# Designing a minibinder against a DUF424 family protein

The target, a DUF424 family protein from Candidatus Nanopusillus sp.: MRAYINIYESLQGKIITLCDEELLGRTIKQSDMKYNIGEFYKGELVNLSKVDKEFFEDVSSIHAIGKNVIKRLLDIGIINREDLNKVRYIGDVPILLIFYV

The starting minibinder, 89 residues long: DKEEKIAKFFLDTFEEALEEIVENEEIRKSKKNLVEAIYKEFLNIEKELKGKNAIEILKELFDLVLLLFGIPPKRYKRIKKRFEKVIEQ

Folding the sequences together gives this model.
Amino acid sequence: MRAYINIYESLQGKIITLCDEELLGRTIKQSDMKYNIGEFYKGELVNLSKVDKEFFEDVSSIHAIGKNVIKRLLDIGIINREDLNKVRYIGDVPILLIFYV
Amino acid sequence: DKEEKIAKFFLDTFEEALEEIVENEEIRKSKKNLVEAIYKEFLNIEKELKGKNAIEILKELFDLVLLLFGIPPKRYKRIKKRFEKVIEQ
Repeated sequence: MRAYINIYESLQGKIITLCDEELLGRTIKQSDMKYNIGEFYKGELVNLSKVDKEFFEDVSSIHAIGKNVIKRLLDIGIINREDLNKVRYIGDVPILLIFYV
Repeated sequence: DKEEKIAKFFLDTFEEALEEIVENEEIRKSKKNLVEAIYKEFLNIEKELKGKNAIEILKELFDLVLLLFGIPPKRYKRIKKRFEKVIEQ
């Protein structure tokens, strides 16, 4: 499983975006509202099996779109079961935003 | 400075909308906290972003928040047009 991963460095820490490979560039819809998954999530395409806990050292926020990236975050212990309550669905696309400050 | 002005408009627009459409105070506060977090995050990275790229990312975040907010369709269209007008100035 591959995903696009982007990192924005700030004085407060790393802002990390993760987007399932098949979702980047897609427009997701709900009613009359549309959202195109684009530049914010545009990053390096990586194998999720190589994304481990140390990657998130000094993280200040996580922006995750897609079931595979969210599952990986859960599998490696970056998020827990209670964080899954914060997942929002637009259509069949799960979205998770976490801010650590 | 233009990016900061646009980001402030984003924050103010959503706070105004929340007061008009969300009666439950805990839900309103939760949604307000999300918008404020995104606003502050954008300000923290904008000096790494320049010109078109920063504005495109702000537009993307604005659209995402509108979608997650569940704004009624007619209010969504009005807010979107106002935001795009501010961006073009």

The site spans target strands carrying Y8, Y35, H63 and F99, and a helical stretch carrying E39 and F40. The binder meets it mainly with helices 2 and 3. All structures and changes in binding here come from computation, not experiment. Each round mutates the current lead, the best design so far.

## Round 1

Q: How is binding affected by L67W?

A: Negatively, by prediction. On helix 3, L67 rests against target Q30, M33, Y35 and I90. Tryptophan keeps only M33, adding a backbone hydrogen bond to target R88. Its ring may be too bulky for leucine's niche.

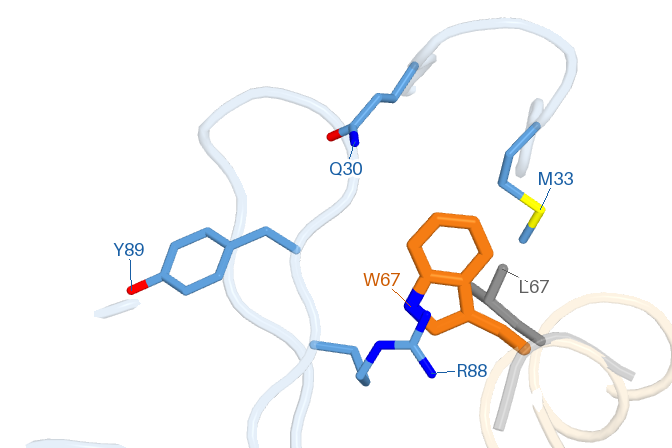
L67W near target Q30, M33 and R88, with the old side chain gray, the new one orange and target residues blue. Throughout, dashed lines are the polar contacts of just the one model drawn; some don't hold up in repeat predictions, and the text doesn't count them.

## Round 2

Q: Relative to the current lead, would I45N, L64I and L67F be expected to raise or lower binding?

A: Lower it sharply, most likely. I45 covers target Y8 and I15, while both leucines meet target Y35. The variant cannot be placed reliably, so blaming added polarity or altered shape is conjecture.

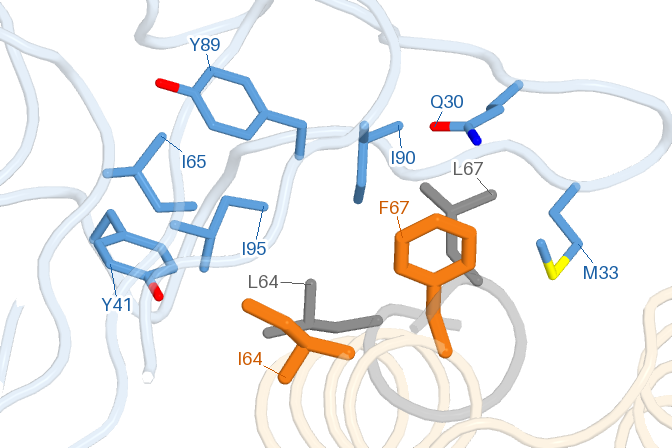
L67F and L64I near target M33, I90 and I95.

## Round 3

Q: Following A37Y, E56R and I57K, how does the binder compare with the current lead?

A: It is predicted to bind far worse. A37 meets target F99, I57 meets target E39 and F40, and E56 has no steady partner. Positive charges near that target glutamate sound attractive, but no dependable pose emerges to explain the loss.

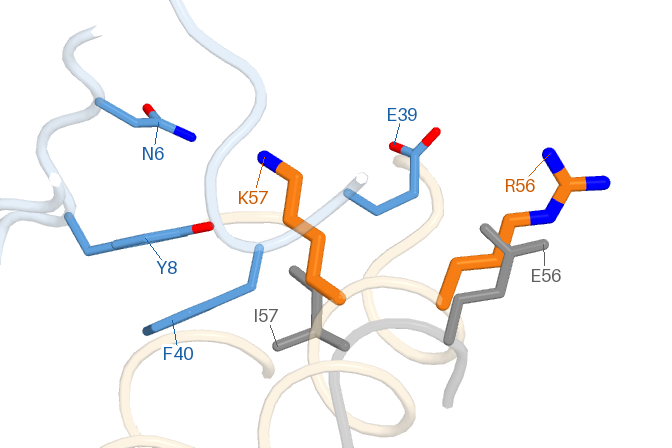
I57K and E56R near target Y8, E39 and F40.

## Round 4

Q: Is the variant with I38L, N44Q and E48F a stronger binder?

A: No, it is modelled as much weaker. Along helix 2, I38 touches target F99, N44 hydrogen-bonds to target Q12, and E48 lies against target E9. The variant's placement is uncertain, and no single mutation can be blamed.

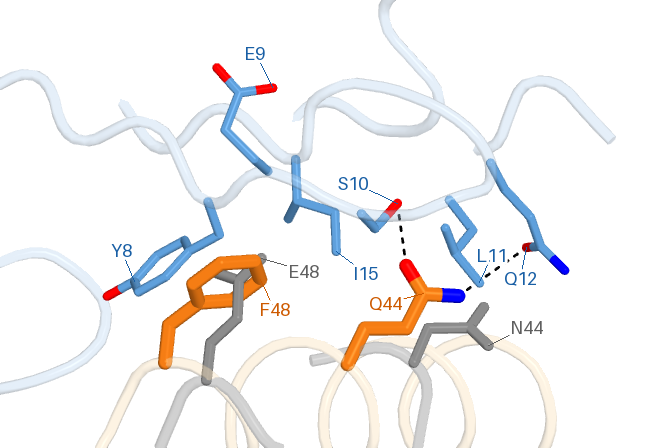
N44Q and E48F near target E9, S10 and Q12.

## Round 5

Q: Is the A37N variant worse at binding than the current lead?

A: No, it is predicted to be better, and becomes the current lead. Asparagine sits against target F99, as alanine does. Binder E41, a turn away, shifts its packing from target H63 to F99. These modest changes do not clearly explain the gain.

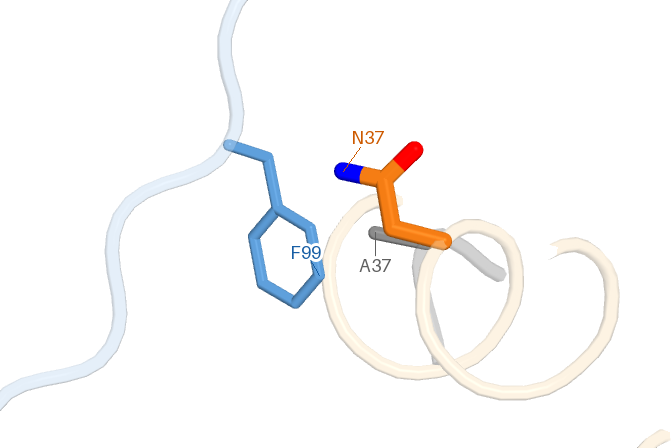
A37N beside target F99.

## Round 6

Q: After E41P, I45A and L64Q, does binding go down?

A: Yes, predicted binding falls steeply. Proline forfeits E41's hydrogen bonds to target S61 and H63 and may distort helix 2. A45 no longer reaches target Y8. Q64 gains hydrogen bonds to target Y35 and Y41, apparently without making up the difference.

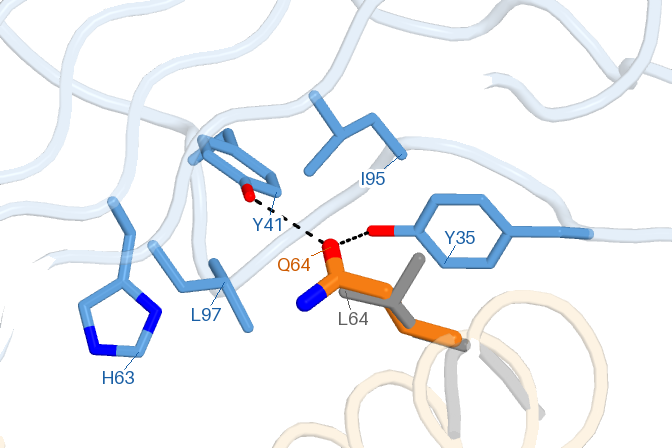
L64Q near target Y35 and Y41.

## Round 7

Q: How is binding affected by E48D, L64F and L66D?

A: Very negatively, in the model. D48 loses a faint contact with target E9, although F64 extends its reach from target Y35 to I95 and L97. Position 66 still only grazes target M33. The contacts leave the cause unclear; replacing leucine with a charge might unsettle the binder's fold.

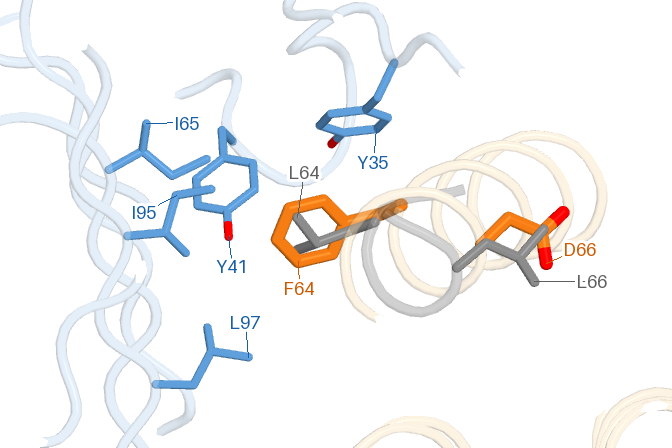
L64F and L66D, with target Y35, I95 and L97.

## Round 8

Q: Would E48Q be expected to raise or lower binding relative to the current lead?

A: Raise it, most likely, so E48Q joins A37N. Glutamate only brushes target E9, whereas glutamine hydrogen-bonds to its backbone. The amide can donate a hydrogen bond and removes a negative charge beside an acidic residue, and either could help.

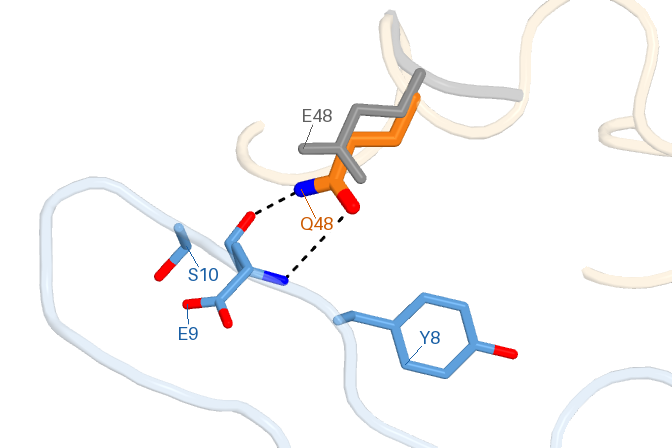
E48Q near target Y8, E9 and S10.

## Round 9

Q: Following K40R, E41D and L61M, how does binding compare with the current lead's?

A: It is computed to be worse. R40 newly skims target Q12 and V101, D41 keeps the hydrogen bonds to target S61 and H63, and M61 stays on target F40. Binder L68 loses its backbone bond to target R88. Perhaps the shorter aspartate shifts the binder, but it is not tested alone.

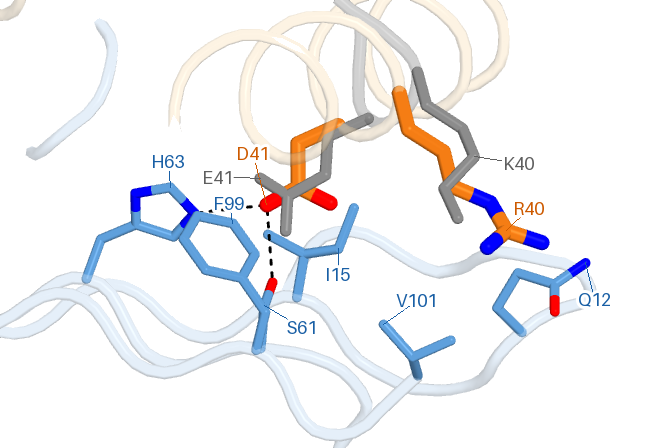
E41D and K40R near target Q12, S61, H63 and V101.

## Round 10

Q: Does combining N44A, G51P and N53K give a stronger binder?

A: Yes, stronger by prediction, and all three are carried forward. Where N53 hardly reaches target E39, lysine packs against it and forms a salt bridge. A44 remains marginal near target S10, and P51 has no steady target contact. The charge pair is a plausible cause, though the credit belongs to the set.

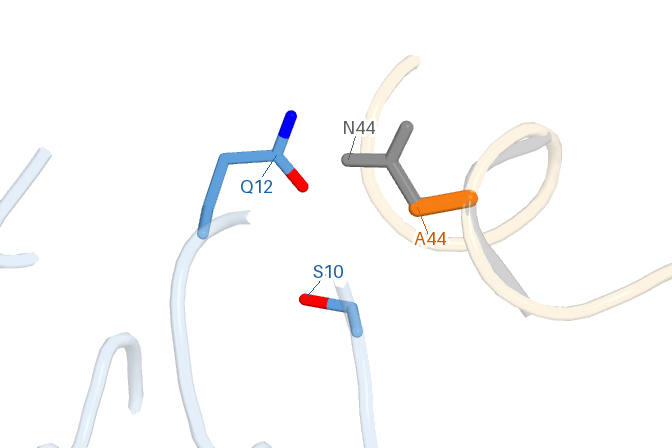
N44A near target S10 and Q12.

## Round 11

Q: Is the P73E variant worse at binding than the current lead?

A: No, it is predicted to be about equivalent, and is not kept. On helix 4, proline just grazes target D32, while glutamate lies against it. Added contact and like-charge repulsion may cancel.

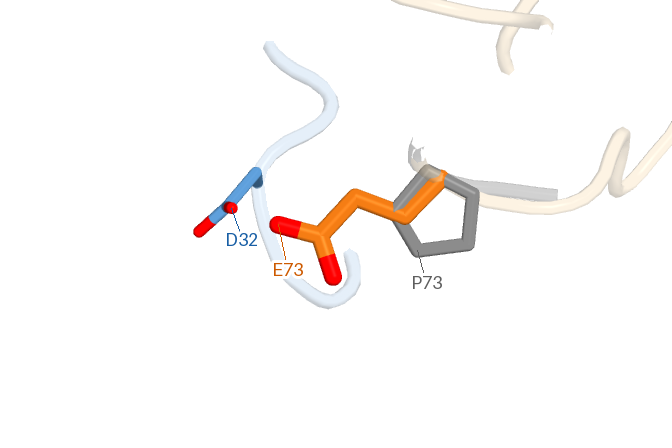
P73E beside target D32.

## Round 12

Q: After E60R, does binding drop?

A: Yes, the predicted drop is large. On helix 3, E60 hydrogen-bonds to target Y35 and to the backbone of target G38, E39 and F40. A carboxylate suits the backbone NH groups exposed where a helix begins. Arginine, itself a donor, only brushes target Y35 and N36, so the lost network probably explains the result.

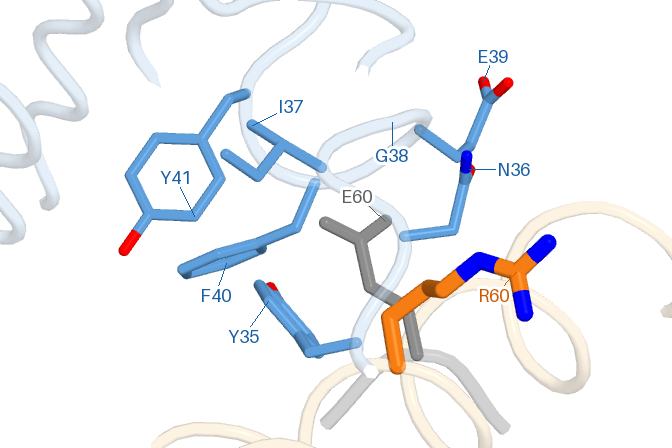
E60R near target Y35, G38, E39 and F40.

## Round 13

Q: How is binding affected by I57V, L61M and P73E?

A: Hardly at all, by prediction, so the current lead stays. V57 keeps target E39 and F40 but loses Y8, M61 keeps target F40, and E73 again meets target D32. The patch around target F40 seems to accept similar hydrophobic side chains.

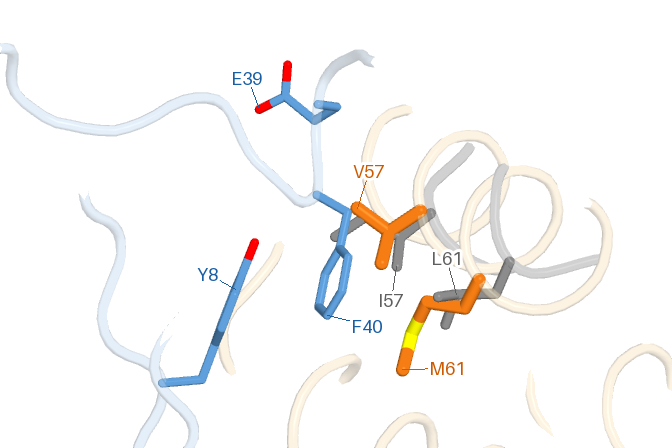
I57V and L61M near target Y8, E39 and F40.

## Round 14

Q: Would A44G, E60Y and D63L be expected to strengthen or weaken binding?

A: Weaken it greatly, most likely. Y60 touches target Y35 but makes none of glutamate's hydrogen bonds. L63 loses aspartate's contact with that same tyrosine, and G44 stays peripheral. Round 12 suggests that losing E60 could be enough.

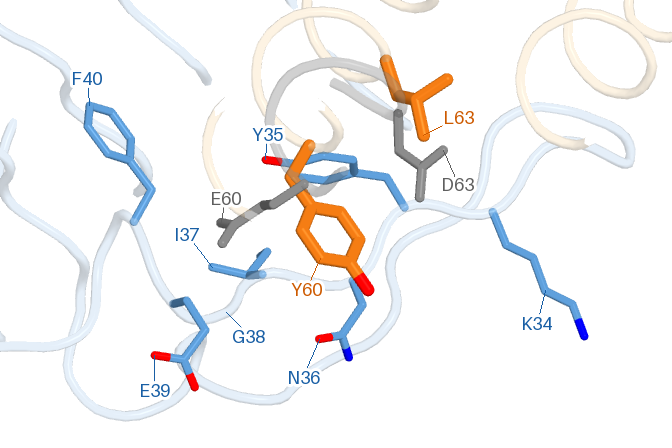
E60Y and D63L near target Y35, G38 and F40.

## Round 15

Q: Following E41R, I57K and E60F, how does the binder compare with the current lead?

A: Its modelled binding is far worse. Both hydrogen-bonding glutamates disappear, and a charge replaces the isoleucine against target Y8, E39 and F40. Any of these could hurt, but the pose is too uncertain to show new contacts.

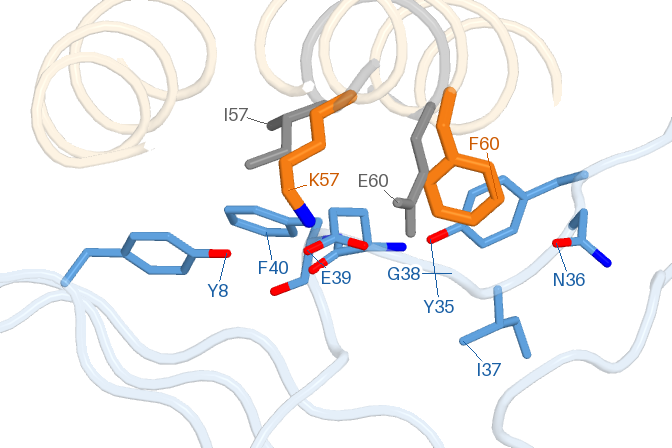
E60F and I57K, laid onto the earlier design's pose, near target Y8, Y35 and F40.

## Round 16

Q: Is the variant with I45L, L49R and K77G a stronger binder?

A: No, it is predicted to be much weaker. L45 keeps target Y8 and adds I15, but R49 loses a light touch on target Y8, and G77 gives up a salt bridge to target D32. Helix 3 also loses packing on target E39, so the damage may be spread out.

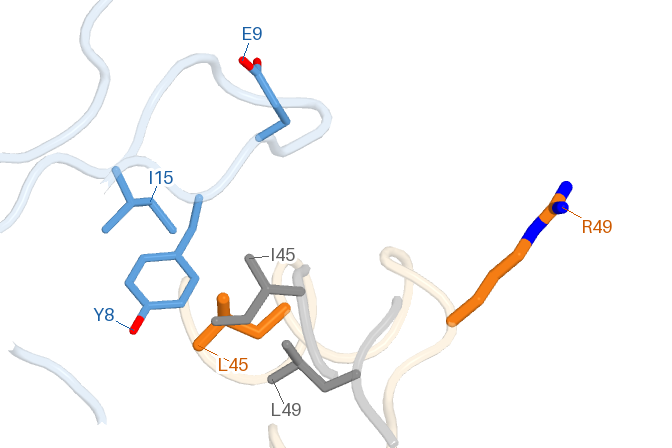
I45L and L49R near target Y8, E9 and I15.

## Round 17

Q: After I57T, does binding go down?

A: Yes, in the prediction it does. Isoleucine spans target Y8, E39 and F40; threonine retains only F40, and binder K53 loses its salt bridge. Since similarly sized valine is tolerated in round 13's combination, polarity is a likelier problem than size.

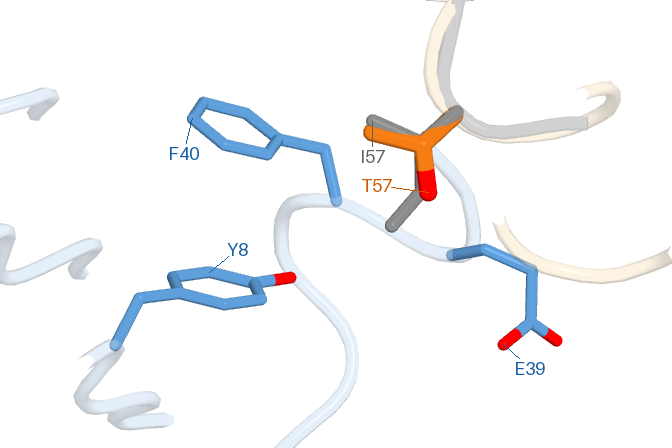
I57T near target Y8, E39 and F40.

## What this target wants

The best design comes from round 10, carries A37N, N44A, E48Q, G51P and N53K, and is predicted to bind far better than the start.

Its sequence: DKEEKIAKFFLDTFEEALEEIVENEEIRKSKKNLVENIYKEFLAIEKQLKPKKAIEILKELFDLVLLLFGIPPKRYKRIKKRFEKVIEQ

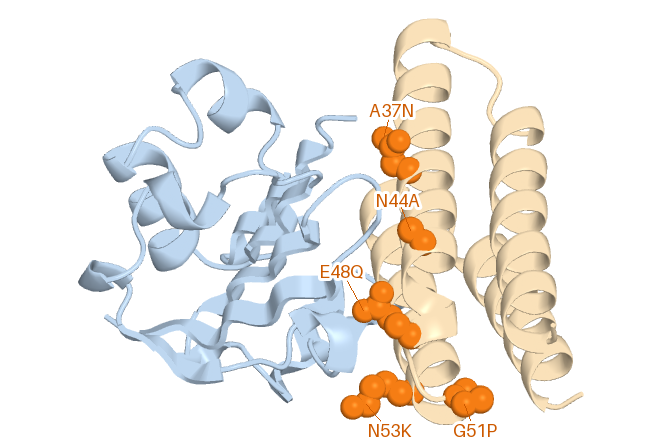
The final complex, with the target pale blue, the binder pale orange and side chains that differ from the start as orange spheres.

The predictions favor two glutamate anchors: binder E60 against target Y35 and the G38 to F40 backbone, and binder E41 against target S61 and H63. The case for E60 is firmer, because E41 only ever changes alongside other residues.

Around these, they favor hydrophobic side chains at binder 57 and 61 over target F40, and leucine at binder 67 beside target M33 and I90. Binder L34 and I38 cover target F99, I45 covers target Y8, and L64 covers target Y35, though none is tested alone. Toward the edges, they favor asparagine at binder 37, glutamine at 48 and, more tentatively, lysines at 53 and 77 facing target E39 and D32.

The predictions argue against replacing binder E60, placing a polar residue at 57 or putting tryptophan at 67. New contacts elsewhere do not appear to make up for a lost anchor.